Side-chain swaps in an antibody against a DUF1488 protein

The target is a bacterial protein of the DUF1488 family. Its site has two parts: strands and an adjoining loop that offer several hydrophobic side chains, and a helical surface rich in acidic ones. The binder is an antibody Fv. All structures and binding outcomes here are computed predictions, and none has been measured.

Target sequence: MNQGIIFSDLCQWQAESNRLKFMAQQQGVNIPCYVGLQRMQQLSGKVFLEEQEILSLFEQWRFDFEDEAEALIEQECFNDSGEIELPESV

Starting design: VH: QVQLVQSGAEVKKPGSSVKVSCKASGGIFSGFIFHWVRQAPGQGLEWMGEIDVLFDATDYNQRFKGRVTITADESTSTAYMELSSLRSEDTAVYYCARKDLQQRSIPFDIWGQGTLVTVSS VL: DIVMTQTPLSLSVTPGQPASISCRSSQSLLNSRGANKLHWYLQKPGQSPQLLIYEASNRFSGVPDRFSGSGSGTDFTLKISRVEAEDVGVYYCMQKFRSPATFGQGTKLEIK

This is the structural model for those sequences.
């Protein structure tokens, strides 16, 4: 039932864990979703990425990440904390 | 159907604060993102920030970070923008505008009528 | 910040003639799905802005078909095929592809 999943327009880079957080909601329940630095390095072909570059990459690929997160939510592929982690590589 | 009605014009002294309200009618308030955009006299449009009501999350133009606070109150269907440490350069019309969270492709499309804030000694 | 540059800054047009407004962004606004995250607004005299075109080329609901948008990446154009008196105002391009959202300087359209 993918029509019950909504994504926030906002995202947050988390430098301490080297991942970008974006938010989904399903039937009133917030679901944090993450894409890691390694995934961003793969997409850009760069080893060193500044926060601004990571945010730009996320906005460029946002709908692809959101579609992937939506599929993982529908497959109930939550981690132990009830969150979605996108794979580090495709 | 969705309408945004803003609070009335204000005259403020330098160093003070102003809080502008934006009341929404129609639609589902929690599904809105509210943007604040200002326009100095004779000038263009300047984005100040946004609040995603559903997630209670904000983003601010760094030009205003530290002086602007954007909030929303679901019980009254009202978004707010507060600008502190006012200067004469902050004299402008302040607009709220709504984006529908579920319409990925459409930016903010419904605007309030604007609120003139005049900062003078 | 992504800088949006409009040309011309002012237009004076005889009714019935076409008009064309250019907008250039300092960075590409094209996403991985082929959508250009560039939008056009009109602010008529004494009014709030109104959305005209979203994602470079899609007319917003209620916008007459004499308005069209085109372009990709960093170069975009708004065209009015036959200008009418109600089209007067200031036209802005805007991006919200990357925070902060930014507008062009505006293009004032007048009837002569």
């Amino acid at each position: 039932m993918n029509q019950g999943i909504i994504f926030s327009d906002l995202c947050q880079w988390q430098a301490e864990s080297n991942r970008l957080k974006f938010m989904a909601q399903q039937q009133g329940v917030n679901i944090p979703c993450y894409v890691g630095l390694q995934r961003m390095q793969q997409l850009s072909g760069k080893v060193f990425l500044e926060e601004q570059e990571i945010l730009s990459l996320f906005e460029q690929w946002r709908f692809d990440f959101e579609d992937e997160a939506e599929a993982l939510i529908e497959q109930e592929c939550f981690n132990d904390s009830g969150e979605i982690e996108l794979p580090e590589s495709v | 159907q969705v309408q945004l009605v803003q609070s009335g014009a204000e005259v403020k002294k330098p160093g003070s604060s102003v809080k502008v309200s934006c009341k929404a009618s129609g639609g589902i308030f929690s599904g809105f993102i509210f943007h604040w955009v200002r326009q100095a006299p004779g000038q263009g449009l300047e984005w100040m920030g946004e609040i995603d009501v559903l997630f209670d999350a904000t983003d601010y133009n760094q030009r205003f970070k530290g002086r602007v606070t954007i909030t929303a109150d679901e019980s009254t269907s009202t978004a707010y923008m507060e600008l502190s440490s006012l200067r004469s350069e902050d004299t402008a019309v302040y607009y709220c505008a709504r984006k529908d969270l579920q319409q990925r492709s459409i930016p903010f499309d419904i605007w309030g009528q604007g609120t003139l804030v005049t900062v003078s000694s | 910040d992504i800088v949006m540059t409009q040309t011309p800054l002012s237009l004076s047009v005889t009714p019935g003639q076409p008009a064309s407004i250019s907008c250039r962004s300092s960075q590409s606004l094209l996403n991985s799905r082929g959508a250009n995250k560039l939008h056009w607004y009109l602010q008529k005299p004494g009014q709030s802005p109104q959305l005209l075109i979203y994602e470079a080329s899609n007319r917003f609901s209620g916008v007459p078909d004499r308005f069209s948008g085109s372009g990709s990446g960093t170069d975009f154009t708004l065209k009015i095929s036959r200008v009418e008196a109600e089209d007067v105002g200031v036209y802005y391009c805007m991006q919200k592809f990357r925070s902060p959202a930014t507008f062009g300087q505006g293009t004032k359209l007048e009837i002569k």

Binder residues carry H: for the heavy chain or L: for the light, and target residues have no prefix. Numbering is sequential along each chain. Each round alters the incumbent, the best design so far.

At the outset, the heavy chain covers Ile6 to Leu10 and Met23 to Gln25, and reaches the helical surface through CDR-H3. The light chain lies along that surface from Ser56 to Asp67.

Round 1 tries H:Phe55Trp + H:Arg104Tyr, which comes out far behind in the prediction. In the incumbent, H:Phe55 of CDR-H2 rests against Phe7, Ser8, Met23, Ala24, Gln25 and Asn30. H:Arg104 of CDR-H3 lies on Phe63 and forms salt bridges with Glu66 and Asp67. The variant cannot be placed reliably, so crowding by the larger ring and loss of positive charge are only possible causes.

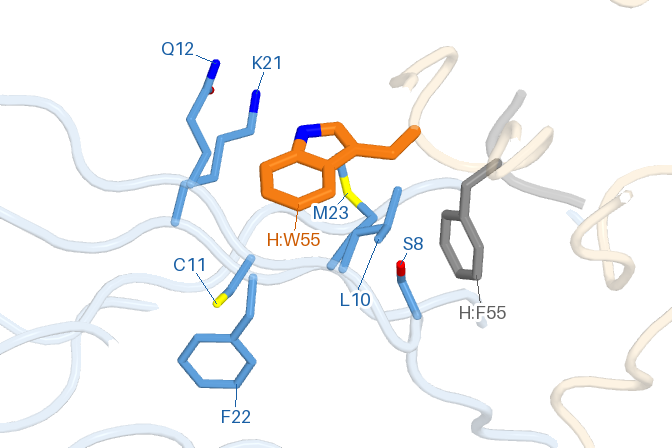
H:Phe55Trp is shown with the old side chain gray, the new one orange, and target residues including Ser8, Leu10 and Met23 blue. These views use one predicted model apiece and draw its polar contacts as dashes; the discussion ignores those that don't recur across predictions.

In round 2, H:Phe55Glu + H:Arg104Thr is far inferior by the score. Its binding position is uncertain, but glutamate would bring a charge to a largely nonpolar patch, and threonine cannot replace arginine's salt bridges.

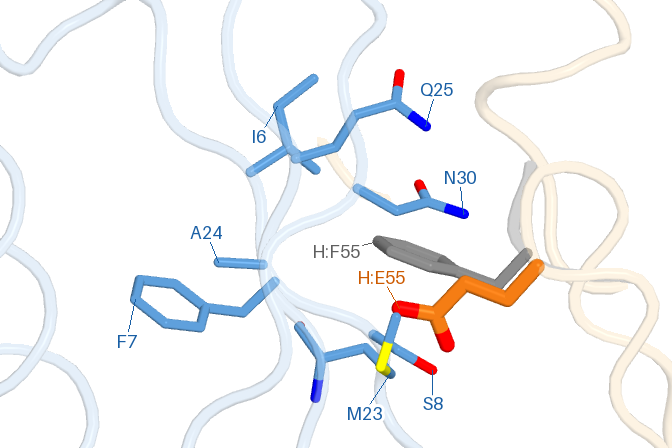
H:Phe55Glu is overlaid on the incumbent's pose beside Phe7, Met23 and Gln25.

Round 3, H:Ala57Ile + L:Ser32Phe, is predicted to weaken binding greatly. H:Ala57 only grazes Leu10, whereas L:Ser32 of CDR-L1 sits against Trp61 and hydrogen-bonds to Asp64 and the Gln60 backbone. No dependable complex emerges. Phenylalanine may be too bulky for this close polar fit, though the isoleucine could also contribute.

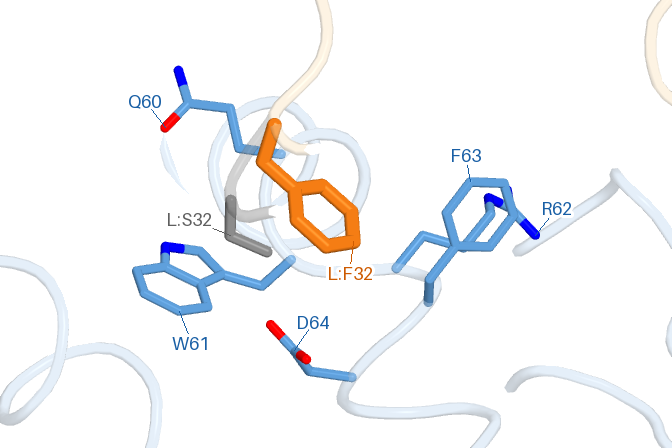
L:Ser32Phe appears with the target stretch from Gln60 to Asp64.

Round 4 makes the single swap L:Phe97Leu and falls far behind in the prediction. The original CDR-L3 ring lies against Glu59 and Gln60, and the variant has no trustworthy placement. Since leucine is also hydrophobic, the ring's broad, flat shape probably matters.

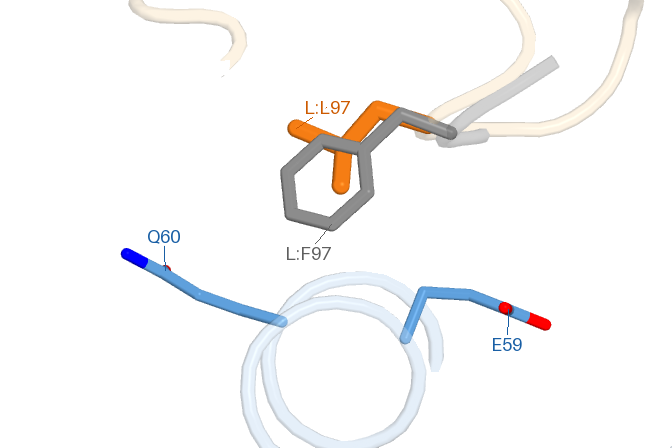
L:Phe97Leu is drawn beside Glu59 and Gln60.

Round 5 brings H:Asp52Arg + H:Phe55Gln, far inferior by the score. H:Asp52 of CDR-H2 hydrogen-bonds to Ser8 in the incumbent. The pair reverses that residue's charge and removes the nearby aromatic ring. Either could hurt, and the modelled complex is too uncertain to say which.

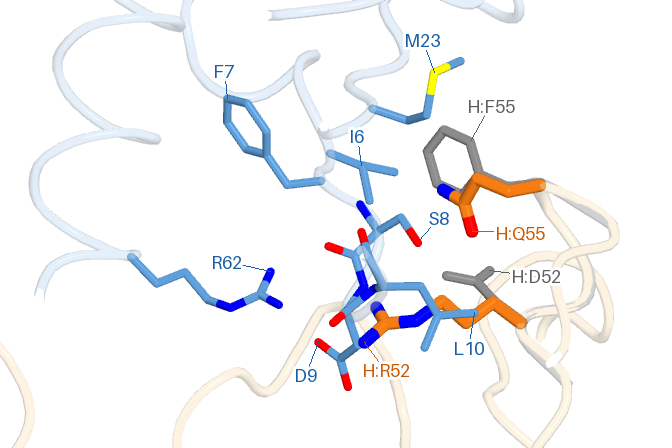
H:Asp52Arg + H:Phe55Gln is overlaid on the incumbent's pose near Phe7, Ser8, Asp9 and Met23.

In round 6, H:Gly31Leu + H:Asp52Ser comes out ahead in the prediction and replaces the starting design as incumbent. H:Leu31 of CDR-H1 brushes Ile6, where glycine has no steady contact, while H:Ser52 gives up the bond to Ser8. Elsewhere, H:Leu54 gains a backbone hydrogen bond with Gln25, L:Gln27 bonds to Ser56, and H:Arg104 loses its bridge to Asp67. The gain may reflect a resettled interface, and neither swap can be credited alone.

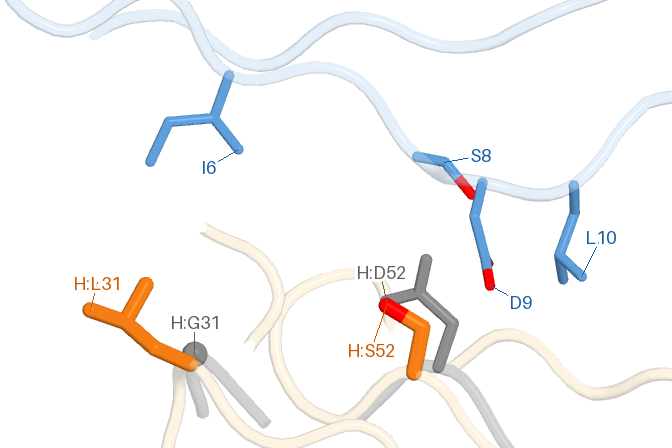
H:Gly31Leu + H:Asp52Ser appears with Ile6, Ser8, Asp9 and Leu10.

Round 7, H:Phe55Thr + L:Ser32Val, is predicted to weaken binding sharply. The variant finds no convincing pose. Threonine probably covers too little of the strand surface, and valine lacks serine's hydrogen-bonding hydroxyl.

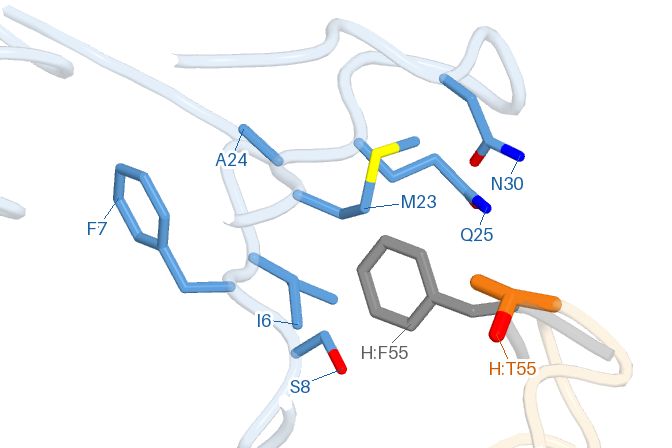
H:Phe55Thr is overlaid on the incumbent's pose among Ile6, Phe7, Met23 and Gln25.

Round 8 tests H:Ile33Tyr + H:Arg104Met, which is far inferior by the score. H:Ile33 of CDR-H1 touches Asp9, and H:Arg104 still pairs with Glu66. The new contacts cannot be trusted, but tyrosine may crowd the target loop, and methionine offers length without charge.

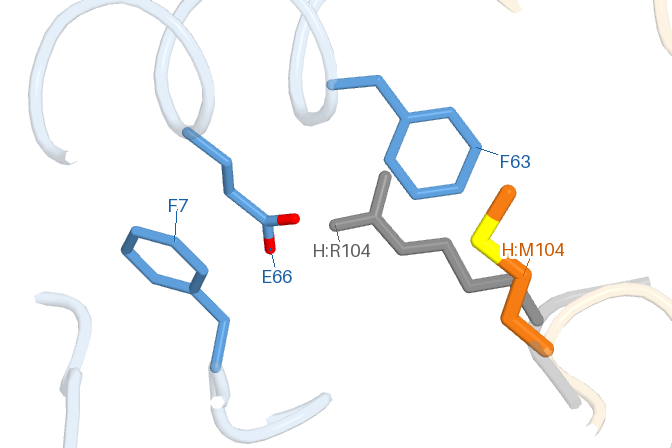
H:Arg104Met is overlaid on the incumbent's pose near Phe7, Phe63 and Glu66.

In round 9, H:Ile33Val + H:Asp100Glu is superior by the score, and both swaps are kept. The smaller valine only skims Asp9, and neither acid at H:100 in CDR-H3 holds a steady target contact. H:Asp59 loses touch with Leu10, and H:Arg104 comes near the like-charged Arg62. These contacts do not explain the gain.

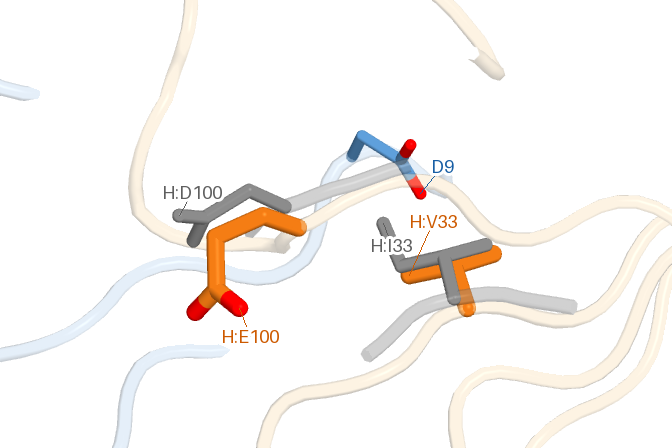
H:Ile33Val + H:Asp100Glu is shown with Asp9.

Round 10 tries H:Phe55Tyr alone, and it comes out far behind in the prediction. Adding just a hydroxyl to the ring that covers Ile6 to Ser8 and Met23 to Gln25 leaves no reliable pose. A snug, nonpolar seat would account for this, and fits the results with tryptophan, glutamate, glutamine and threonine.

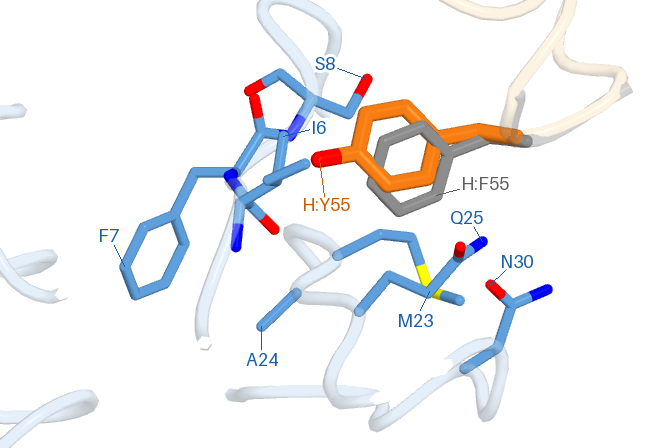
H:Phe55Tyr is overlaid on the incumbent's pose beside Phe7, Met23, Ala24 and Gln25.

Round 11, H:Phe34Leu + H:Pro107Asp, is about level by the score and is not kept. These CDR-H1 and CDR-H3 positions have no steady target contact before or after. Changes elsewhere, including a salt bridge from L:Lys96 to Asp9, bring no clear advantage.

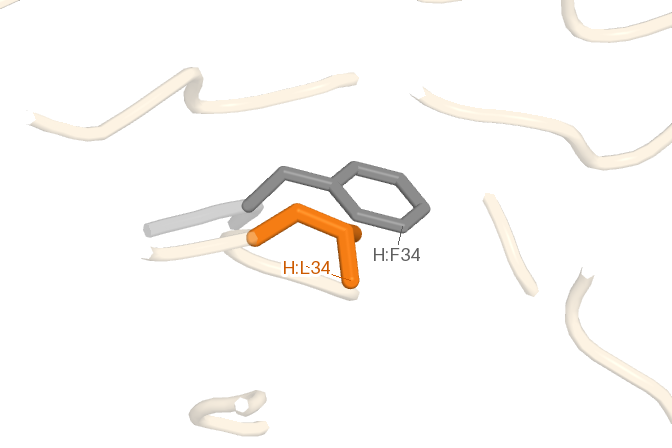
H:Phe34Leu is shown with no target residue close enough to draw.

In round 12, H:Ser52Glu is predicted to strengthen binding and joins the incumbent. Where serine makes no steady contact, glutamate touches Ser8 and Leu10 and hydrogen-bonds to Ser8 and the Asp9 backbone. H:Lys99 also gains a salt bridge to Asp9, H:Asp59 returns to Leu10, and L:Arg98 meets Glu59. Glutamate's reach, longer than that of serine or aspartate, seems to outweigh the cost of approaching the negative Asp9, a cost the lysine may soften.

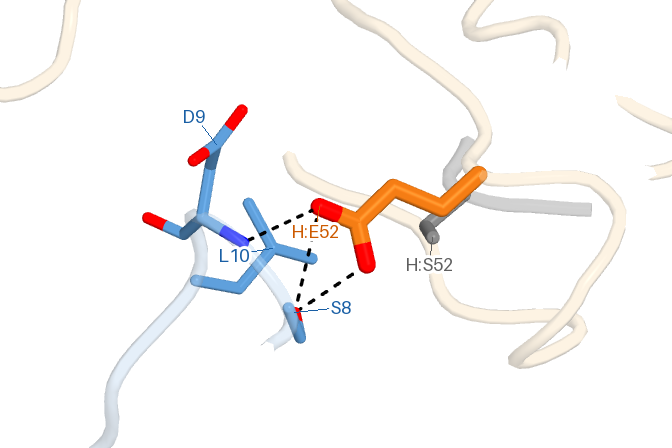
H:Ser52Glu is drawn with Ser8, Asp9 and Leu10.

Round 13, H:Asp59Ile + L:Arg98Tyr, is inferior by the score. Isoleucine keeps the CDR-H2 contact with Leu10. In CDR-L3, tyrosine stays against Ser56 and Glu59 but lacks arginine's Leu55 contact and hydrogen bond to Ser56. H:Glu50 and H:Glu52 also leave Leu10, and H:Leu54 loses its bond with Gln25. These wider losses may explain the setback, despite H:Arg104 regaining Asp67.

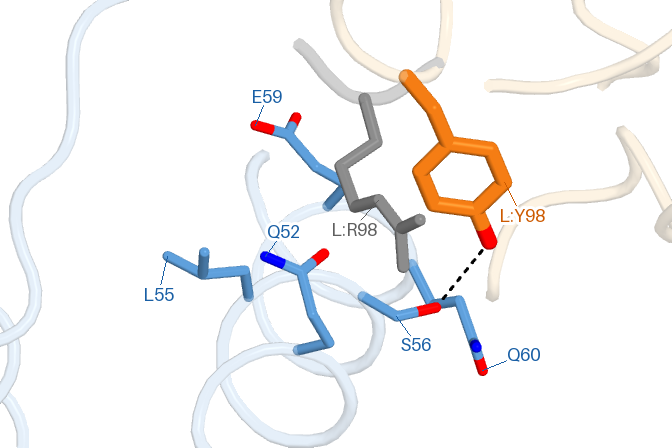
L:Arg98Tyr appears near Leu55, Ser56 and Glu59.

Round 14 tries H:Glu52His + L:Asn31Thr and lands far behind in the prediction. Histidine lies along Ser8 to Leu10 without glutamate's hydrogen bonds, and the bridge from H:Lys99 to Asp9 disappears. In CDR-L1, asparagine's packing against Gln60 gives way to glancing contact with Glu59 and Gln60. Both parts of the interface appear to loosen.

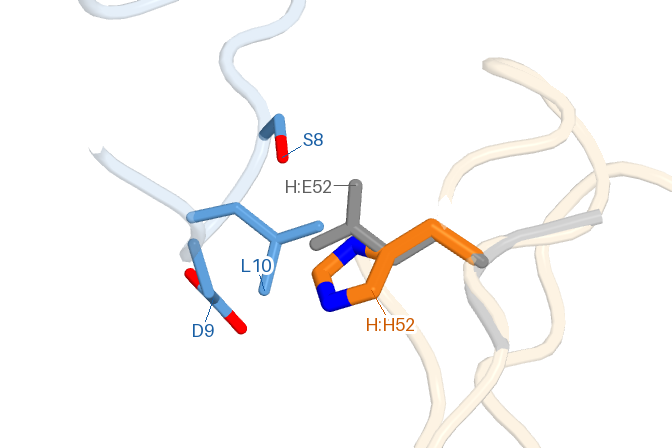
H:Glu52His is shown beside Ser8, Asp9 and Leu10.

In round 15, H:Ala57Thr + L:Arg98Thr comes out roughly even in the prediction, so the incumbent stays. H:Thr57 remains marginal, grazing Ser8 and Leu10. L:Thr98 gives up the same arginine contacts as tyrosine does, which suggests that their loss alone does not explain round 13.

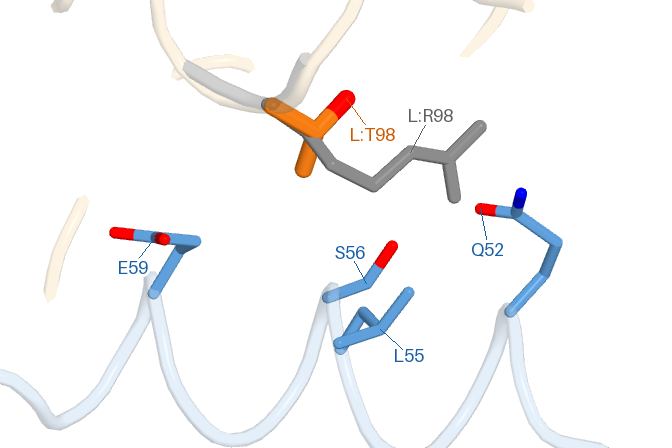
L:Arg98Thr is drawn with Gln52, Leu55, Ser56 and Glu59.

The best design is that of round 12, which differs from the start by H:Gly31Leu + H:Ile33Val + H:Asp52Glu + H:Asp100Glu. It is far superior to the start by the score, and its interface is confidently modelled.

Final design: VH: QVQLVQSGAEVKKPGSSVKVSCKASGGIFSLFVFHWVRQAPGQGLEWMGEIEVLFDATDYNQRFKGRVTITADESTSTAYMELSSLRSEDTAVYYCARKELQQRSIPFDIWGQGTLVTVSS VL: DIVMTQTPLSLSVTPGQPASISCRSSQSLLNSRGANKLHWYLQKPGQSPQLLIYEASNRFSGVPDRFSGSGSGTDFTLKISRVEAEDVGVYYCMQKFRSPATFGQGTKLEIK

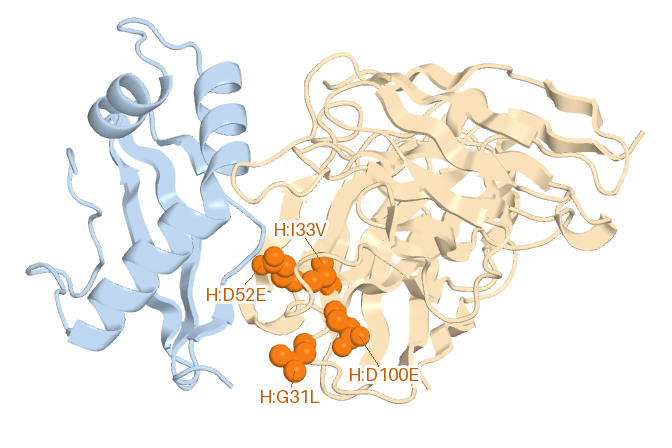
The final complex shows the target in pale blue, the binder in pale orange, and side chains that differ from the start as orange spheres.

Against the strands and loop, the predictions favor phenylalanine at H:55, with H:Leu54 beside it, and glutamate at H:52 to bond with Ser8 and the Asp9 backbone. Against the helical surface, they favor an aromatic ring at L:97. They also appear to favor a small hydrogen-bonding residue at L:32 and arginine at H:104, though that evidence comes only from paired swaps. L:Arg33 bridges to Asp64 and Asp67 but is untested, while H:57 and L:98 accept threonine together. The predictions argue against enlarging the H:55 ring or making that position polar, trading the L:97 ring for leucine, putting hydrophobic bulk at L:32, and removing the positive charge that faces Glu66.